# Reading a minibinder interface, one mutant at a time

The target is a nucleotidyl transferase domain-containing protein from Euteleosteomorpha.

Target sequence: MKAVILAAGYGTRLQRDVSSDRSGRFAHLVGVPKPLLPVGRSPLISRWVRALTRSGAVDGIYVVTNALHQAAFAVWAAEFPEVQILSDETRSNEERLGAVACLQLAVKHFGIQDGVIVIGGDTLFREDFSLGRVAQKVSELQARSADSCLLLCYRCRDEETQKYGILEVDDDLRVLRMKEKPRPSETESRRACPCFYVFSKESLPLLDAFLQEKKDAPIEERDAPGNFVSWLIPRKPVFTQEISGRFDVGNLPSYLECDVYFSQKLQDDKTFMV

Starting binder, our first parent sequence: VRPYSDERLQRGARYVRRRAGDEAMDAFMVVFTAYYGPDAFDGFDPDLEDDYDDEELELFERILQALLAAMAAQ

A model of the two together, with the target as the first chain:
């Protein structure tokens, strides 16, 4: 498989929190792209690259960034010669292509003709997460149907359903639908889907079909990968696998919680934690 | 693996200083403090003499060239 890390976001909310803080404690975070934030004394994205490389599940690692952040990612990537970077050529949040369009750009530019692991550049999981188990599950599903895709899920609270895509599944963990940010009363499910997806090779041409169908829609309907996933579910065999939880770095409190969690772990084998 | 931590970053900063001077070293330290946290260069001594193996030279040269390109684009 290949891995694509979506790192073209501008992180406007986190940067407002950091810029508004008068204590000076977070001055070193000003202008830092979310994937490059230090989490447990390591850049968030470095954790993914090390985990991907160690797993043996992928033979290509691609990072999609924007033109504003491209130089920062180029300096970072000097440590990781296995990583290839692509800019989406945008310089502001208003110009953003959307995450699905960034994925399509990477698939086209790098000539990806393989299954792809898509990872949000602002997401980490609890220490029990394993790329090896994900790769094994994908292999099992694709042995039954070669075009099978895999999502992850974790249990969220009632008040959290409005933050995430929520998966409704059958008894075999086949995904029947994804509801985007539903009120708690709109579904009984509490299976929150993080920004981690395994798309089959056969699903990649459907990126073009989705974006063409949505070409005149507001950016919000074609930006988040969940919009593509929701559209894909009736068109391909999509399954889910449970994980224990996730962290994000979308605001300063969430970033600090994430940093504390990863700082508490031993640094040796834990540099592969994602 | 502890080792791509503070010690390796400090060796990198000294490499950059030797090759491209104090301004380039300061830029390196600002960038890598942002990536690795505020303690990344605690106890840093810019005047230590380092010997580099071929792997380190290749790595630090890639970092230097990317850094100089970023500085020129500012």
């Amino acid at each position: 498989m290949k891995a694509v890390i979506l790192a073209a976001g501008y992180g406007t909310r986190l940067q407002r929190d950091v810029s508004s803080d008068r204590s000076g404690r977070f001055a070193h975070l000003v202008g830092v792209p979310k994937p490059l934030l230090p989490v447990g004394r390591s850049p968030l994205i470095s954790r993914w690259v090390r985990a991907l490389t160690r797993s043996g599940a992928v033979d290509g690692i691609y990072v999609v960034t924007n033109a504003l952040h491209q130089a920062a990612f180029a300096v970072w990537a000097a440590e990781f010669p296995e990583v290839q970077i692509l800019s989406d050529e945008t310089r502001s949040n208003e110009e953003r292509l959307g995450a699905v369009a960034c994925l399509q750009l990477a698939v086209k530019h790098f000539g990806i003709q393989d299954g792809v692991i898509v990872i949000g550049g602002d997401t980490l999981f609890r220490e029990d997460f394993s790329l090896g188990r994900v790769a094994q599950k994908v292999s099992e599903l694709q042995a039954r149907s070669a075009d099978s895709c895999l999502l992850l899920c974790y249990r969220c609270r009632d008040e959290e359903t409005q933050k995430y895509g929520i998966l409704e599944v059958d008894d075999d963990l086949r995904v029947l639908r994804m509801k985007e940010k539903p009120r708690p009363s709109e579904t009984e499910s509490r299976r929150a889907c993080p920004c981690f997806y395994v798309f089959s090779k056969e699903s990649l041409p459907l990126l073009d079909a989705f974006l063409q169908e949505k070409k005149d829609a507001p950016i919000e309907e074609r930006d988040a990968p969940g919009n593509f996933v929701s559209w894909l579910i009736p068109r391909k065999p999509v399954f889910t696998q449970e994980i224990s939880g996730r962290f994000d770095v979308g605001n300063l409190p969430s970033y600090l919680e994430c940093d504390v969690y990863f700082s508490q772990k031993l640094q040796d084998d834990k540099t592969f934690m994602v | 693996v502890r080792p791509y931590s503070d010690e390796r970053l400090q060796r990198g900063a000294r490499y950059v200083r030797r090759r491209a001077g104090d301004e380039a070293m300061d830029a390196f330290m600002v960038v890598f403090t942002a990536y690795y946290g505020p303690d990344a260069f605690d106890g840093f001594d810019p005047d230590l003499e380092d010997d580099y193996d071929d792997e380190e030279l290749e790595l630090f040269e890639r970092i230097l060239q990317a850094l100089l390109a970023a500085m020129a684009a500012q």

Every structure and outcome here is computed rather than measured, so treat the effects as likely but unverified.

## Binder helices 2 and 3

Problem: The F32Y/A66V mutant and the parent sequence bind the target about equally. True or false?

Solution: False; predicted binding is far worse. Binder F32, in helix 2, and A66, in helix 3, both rest against target V75. With an added hydroxyl on one and extra bulk on the other, the mutant has no reliable placement. Either substitution could be responsible.

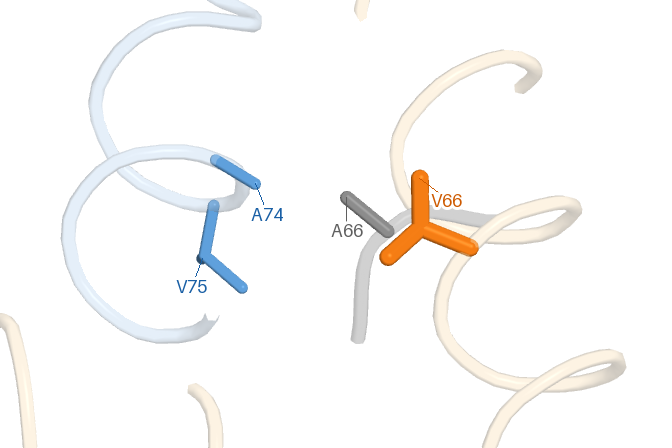
A66V overlaid on the parent pose, with the old side chain gray, the new one orange, and target A74 and V75 blue. The close-ups each come from a single predicted structure, whose polar contacts are dashed; the text goes by what most predictions agree on, which may be fewer bonds.

Problem: Up, down, or flat: binding after A66L?

Solution: Sharply down, in the prediction. Binder A66 meets target V75 with just a methyl group, and with leucine there, no convincing complex forms. The space probably cannot hold a larger side chain.

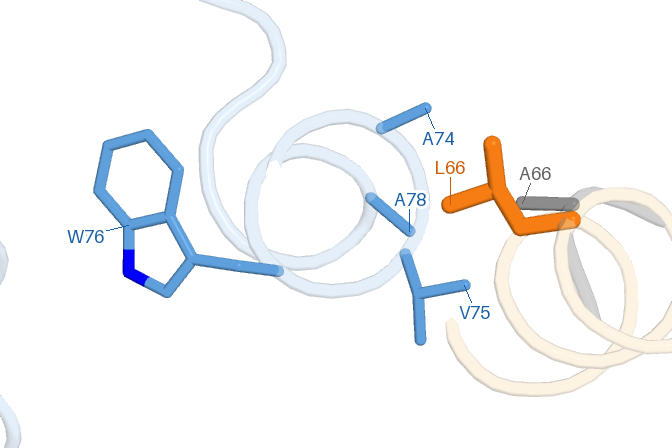
A66L overlaid on the parent pose, beside target A74, V75, W76 and A78.

Problem: Which binds more tightly, the Y35V mutant or the parent sequence?

Solution: The parent, by a wide predicted margin. Binder Y35, in helix 2, lies against target L36 and W76 and hydrogen-bonds to the backbone of target A72. Valine leaves the docking uncertain, perhaps because it is too short to reach this hydrophobic patch.

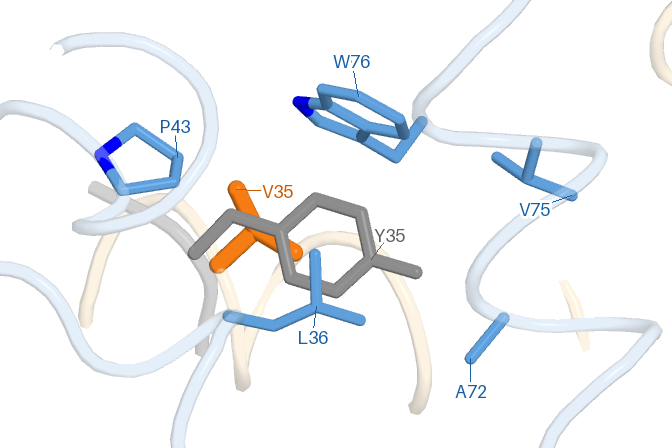
Y35V with target L36, P43, A72 and W76.

Problem: Does A66V alone weaken binding?

Solution: Yes, predicted binding falls steeply. Where alanine fits against target V75, valine gives no dependable pose, again suggesting crowding. This substitution is enough to account for the F32Y/A66V result, leaving the effect of F32Y unknown.

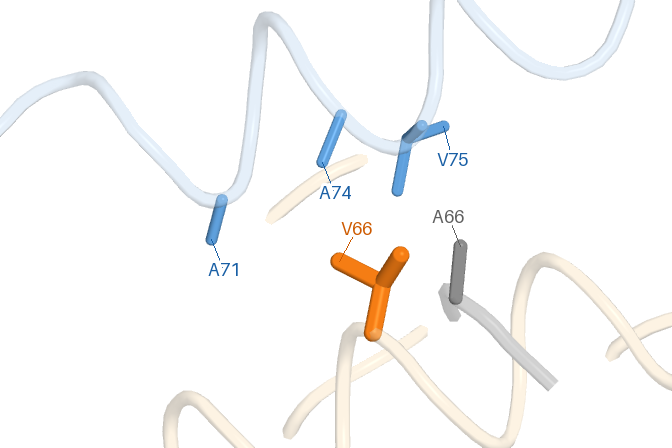
A66V with target A71, A74 and V75.

Problem: The Y36N mutant and the parent sequence bind about equally. True or false?

Solution: False; the mutant is predicted to bind worse. Binder Y36, in helix 2, covers target S42 and P43 and hydrogen-bonds to target E79. Asparagine is probably too short to do both jobs, and the mutant's position becomes unclear.

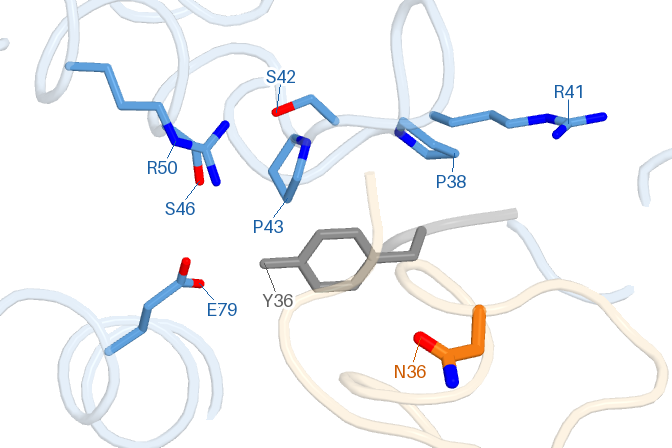
Y36N with target S42, P43 and E79.

## The binder's N-terminal region and helix 3

Problem: Does binding go up, go down, or stay flat after V1S/D6A?

Solution: Up, as modelled. Binder V1 grazes target Q267, D269 and T271, while serine only brushes target D268. In helix 1, binder D6 gives up a salt bridge to target R41, and alanine makes no lasting contact. These contacts do not explain the gain, and neither substitution can take the credit alone. Both enter the parent sequence.

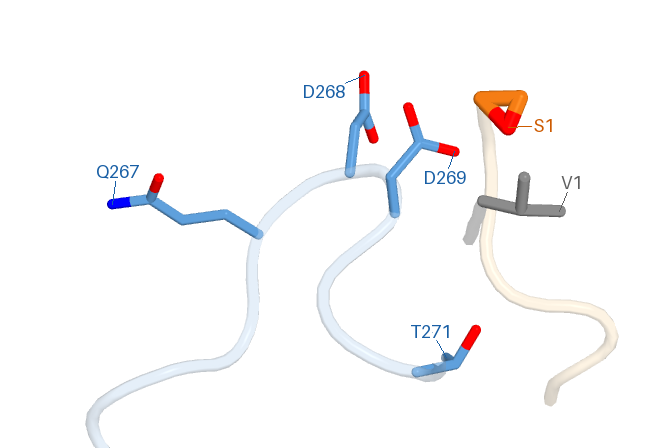
V1S with target Q267, D268, D269 and T271.

Problem: Compare the Y4F mutant with the new parent sequence: which binds more tightly?

Solution: Neither; their predictions look equivalent. Binder Y4, in the opening loop, touches target R50 and E79 and hydrogen-bonds to that arginine. Phenylalanine keeps only the contact with target E79, so the hydroxyl appears dispensable. The parent keeps tyrosine.

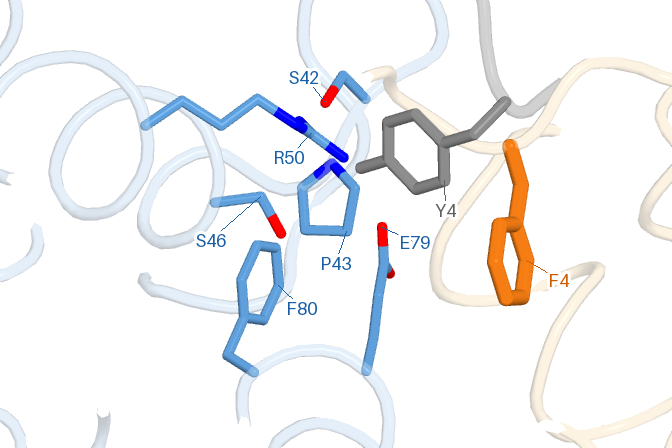
Y4F with target R50, E79 and F80.

Problem: Does Y4W/L67W weaken binding?

Solution: Yes, the computed loss is large. In the parent, binder Y4 meets target R50 and E79, while L67, in helix 3, only skims target V75. With two tryptophans, no clear binding mode emerges. Either bulky ring might disrupt the fit.

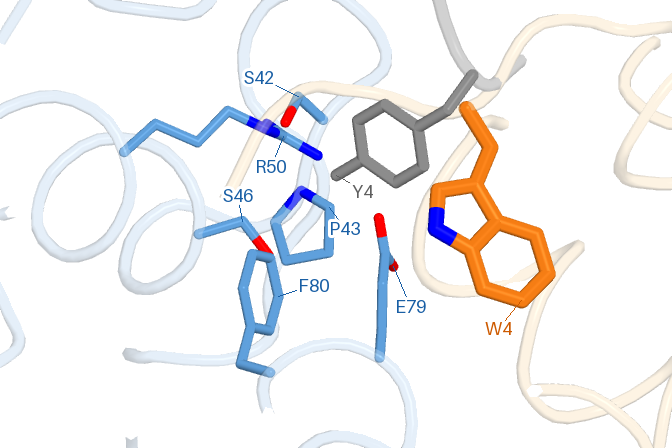
Y4W overlaid on the parent pose, near target R50, E79 and F80.

Problem: The Y4F/L67F mutant binds about as well as the parent sequence. True or false?

Solution: False; it is expected to bind far worse, and it cannot be placed reliably. Y4F alone is neutral, which points to L67F. Since binder L67 hardly reaches target V75, an aromatic ring there may instead upset the packing of the binder's own helices.

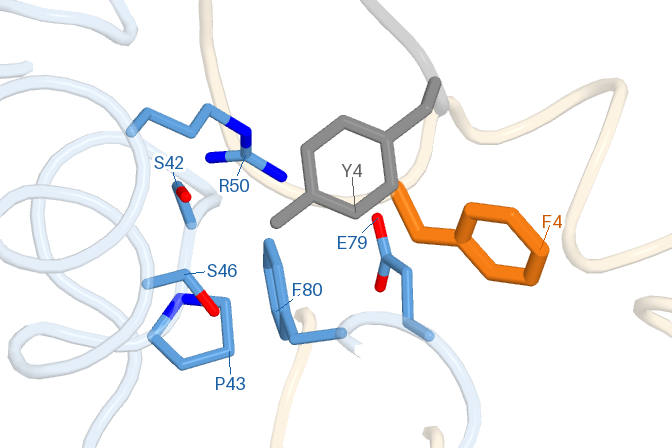
Y4F overlaid on the parent pose, near target S42, R50 and E79.

Problem: Up, down, or flat: binding after S1V/L59Q?

Solution: Far down, by prediction. Binder S1 lightly touches target D268, and L59, in helix 3, leans on target E79. The mutant has no trustworthy pose. Polar glutamine may be a poor stand-in for leucine's hydrocarbon surface, but its effect cannot be separated from that of S1V.

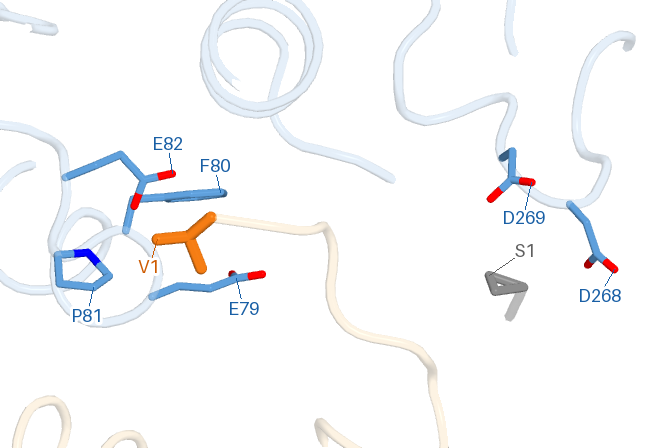
S1V overlaid on the parent pose, with target E79, P81, D268 and D269.

## Binder helix 2 and the following loop

Problem: Which holds the target more tightly, the Y35L mutant or the parent sequence?

Solution: The mutant, according to the prediction. Leucine loses tyrosine's hydrogen bond to the target A72 backbone, but keeps contact with target L36 and W76 and adds target P43. Binder V31 also settles against target V75. Taken with Y35V, this suggests that hydrophobic reach and shape matter more here than the hydrogen bond. Y35L joins the parent sequence.

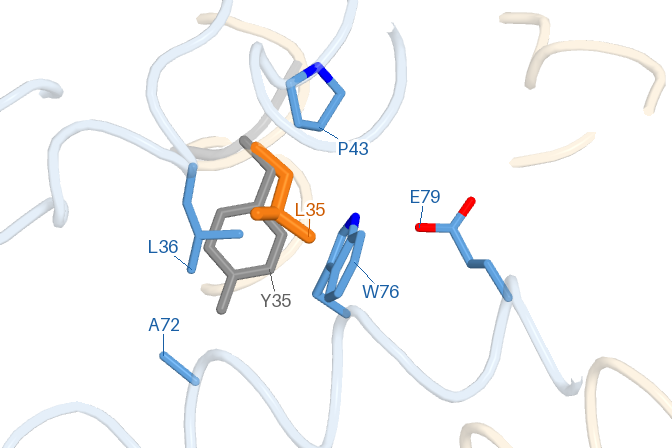
Y35L with target L36, P43, A72 and W76.

Problem: Does A34M weaken binding?

Solution: Yes, modelled binding drops. Binder A34, in helix 2, sits just within reach of target H28, V32, L36 and P38, whereas methionine presses against target V32. That firmer contact does not explain the loss, though confining a long, flexible side chain may carry a cost.

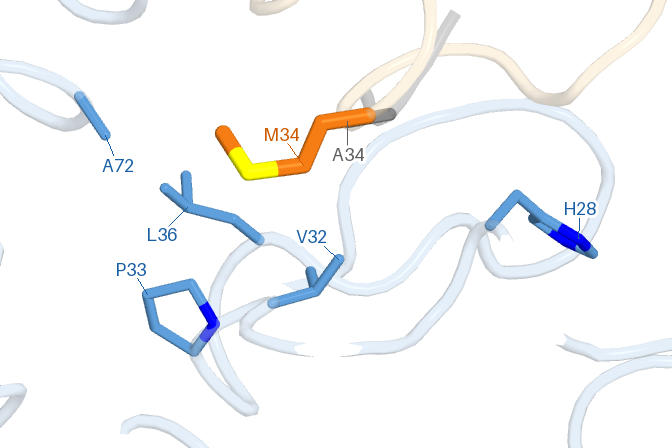
A34M with target H28, V32 and L36.

Problem: The D39N mutant and the parent sequence bind about equally. True or false?

Solution: False; predicted binding is weaker. Binder D39, in the loop after helix 2, forms a salt bridge with target R41. Asparagine, similar in size but neutral, finds no stable partner, and binder Y36 also loses touch with target S42. The negative charge seems to matter.

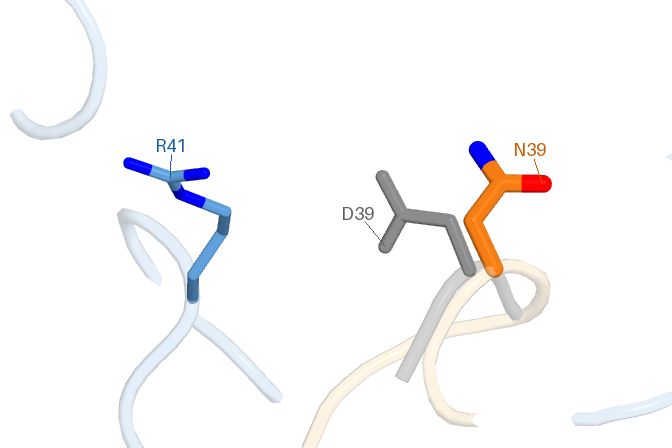
D39N with target R41.

## Around target A78, V32 and E79

Problem: Does binding rise, fall, or hold steady after R62I?

Solution: It falls a long way in the prediction. Binder R62, in helix 3, hydrogen-bonds to the backbone of target A78. Isoleucine's shorter, nonpolar side chain cannot do that, which may be why the mutant lacks a well-defined pose.

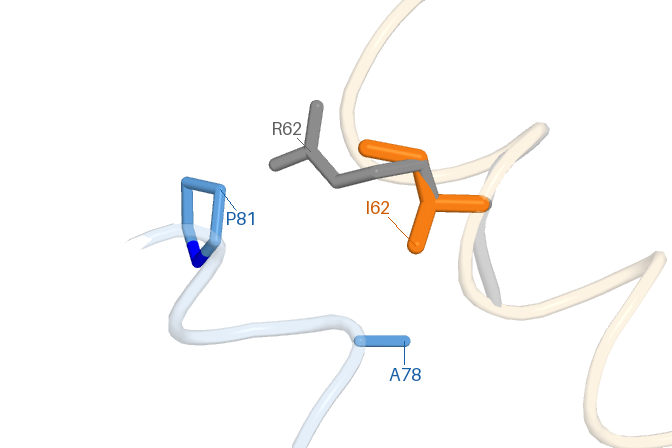
R62I overlaid on the parent pose, beside target A78 and P81.

Problem: Compare the A34L mutant with the parent sequence: which binds more tightly?

Solution: The parent, and the computed gap is large. Like methionine, leucine trades alanine's glancing contacts for packing against target V32. Both results suggest that this position prefers a small residue, although the contacts do not show why leucine costs more.

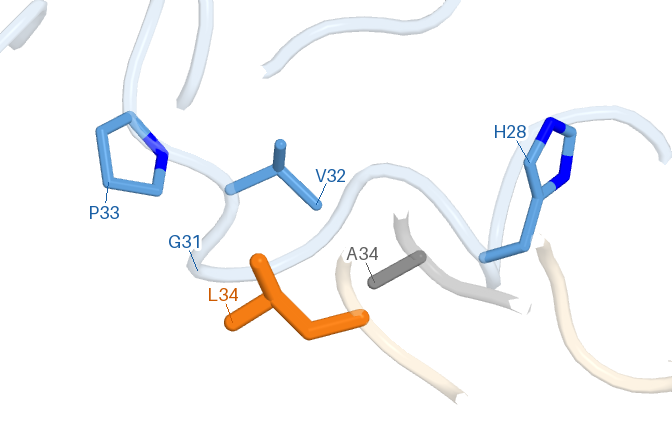
A34L with target H28, G31, V32 and P33.

Problem: Does Y4M weaken binding?

Solution: No, it greatly strengthens predicted binding. In the current parent, binder Y4 rests only on target E79, and methionine does the same. The differences lie elsewhere: the backbone of binder S1 gains a hydrogen bond to target R50, binder R62 adds packing against target A78, and binder Y36 leaves target S42. Flexible methionine may let the binder settle in a way that a rigid ring does not. Y4M is kept.

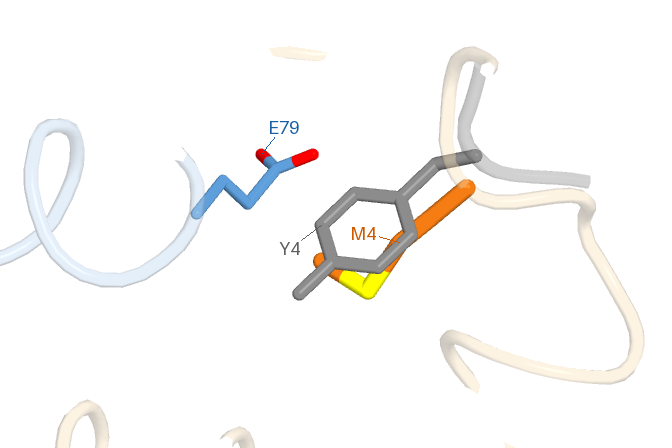
Y4M with target E79.

## What this target wants from a binder

The best design of the series carries V1S/Y4M/D6A/Y35L. Its interface is modelled with confidence, and it is predicted to bind far better than the starting binder.

Final sequence: SRPMSAERLQRGARYVRRRAGDEAMDAFMVVFTALYGPDAFDGFDPDLEDDYDDEELELFERILQALLAAMAAQ

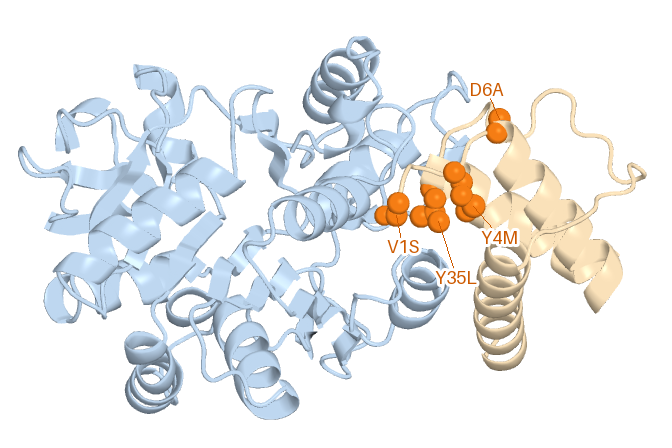
The whole final complex, with the target pale blue, the binder pale orange, and side chains that differ from the start as orange spheres.

The predictions favor a closely fitted hydrophobic center. Binder V31, F32 and a small A66 gather around target V75, while binder I63 and L59 lie against target A78 and E79, respectively. At binder position 35, leucine suits the patch of target L36, P43 and W76 better than tyrosine or valine.

Around that center, they favor specific polar partners: binder Y36 for target E79, a negatively charged D39 for target R41, and R62 for the backbone of target A78. At binder position 4, they prefer flexible methionine to an aromatic ring.

They argue against added bulk at binder positions 34 and 66, a short branched side chain at 35, and probably an aromatic residue at 67. Also avoid giving up the hydrogen bonds at binder positions 36 and 62 or the charge at 39.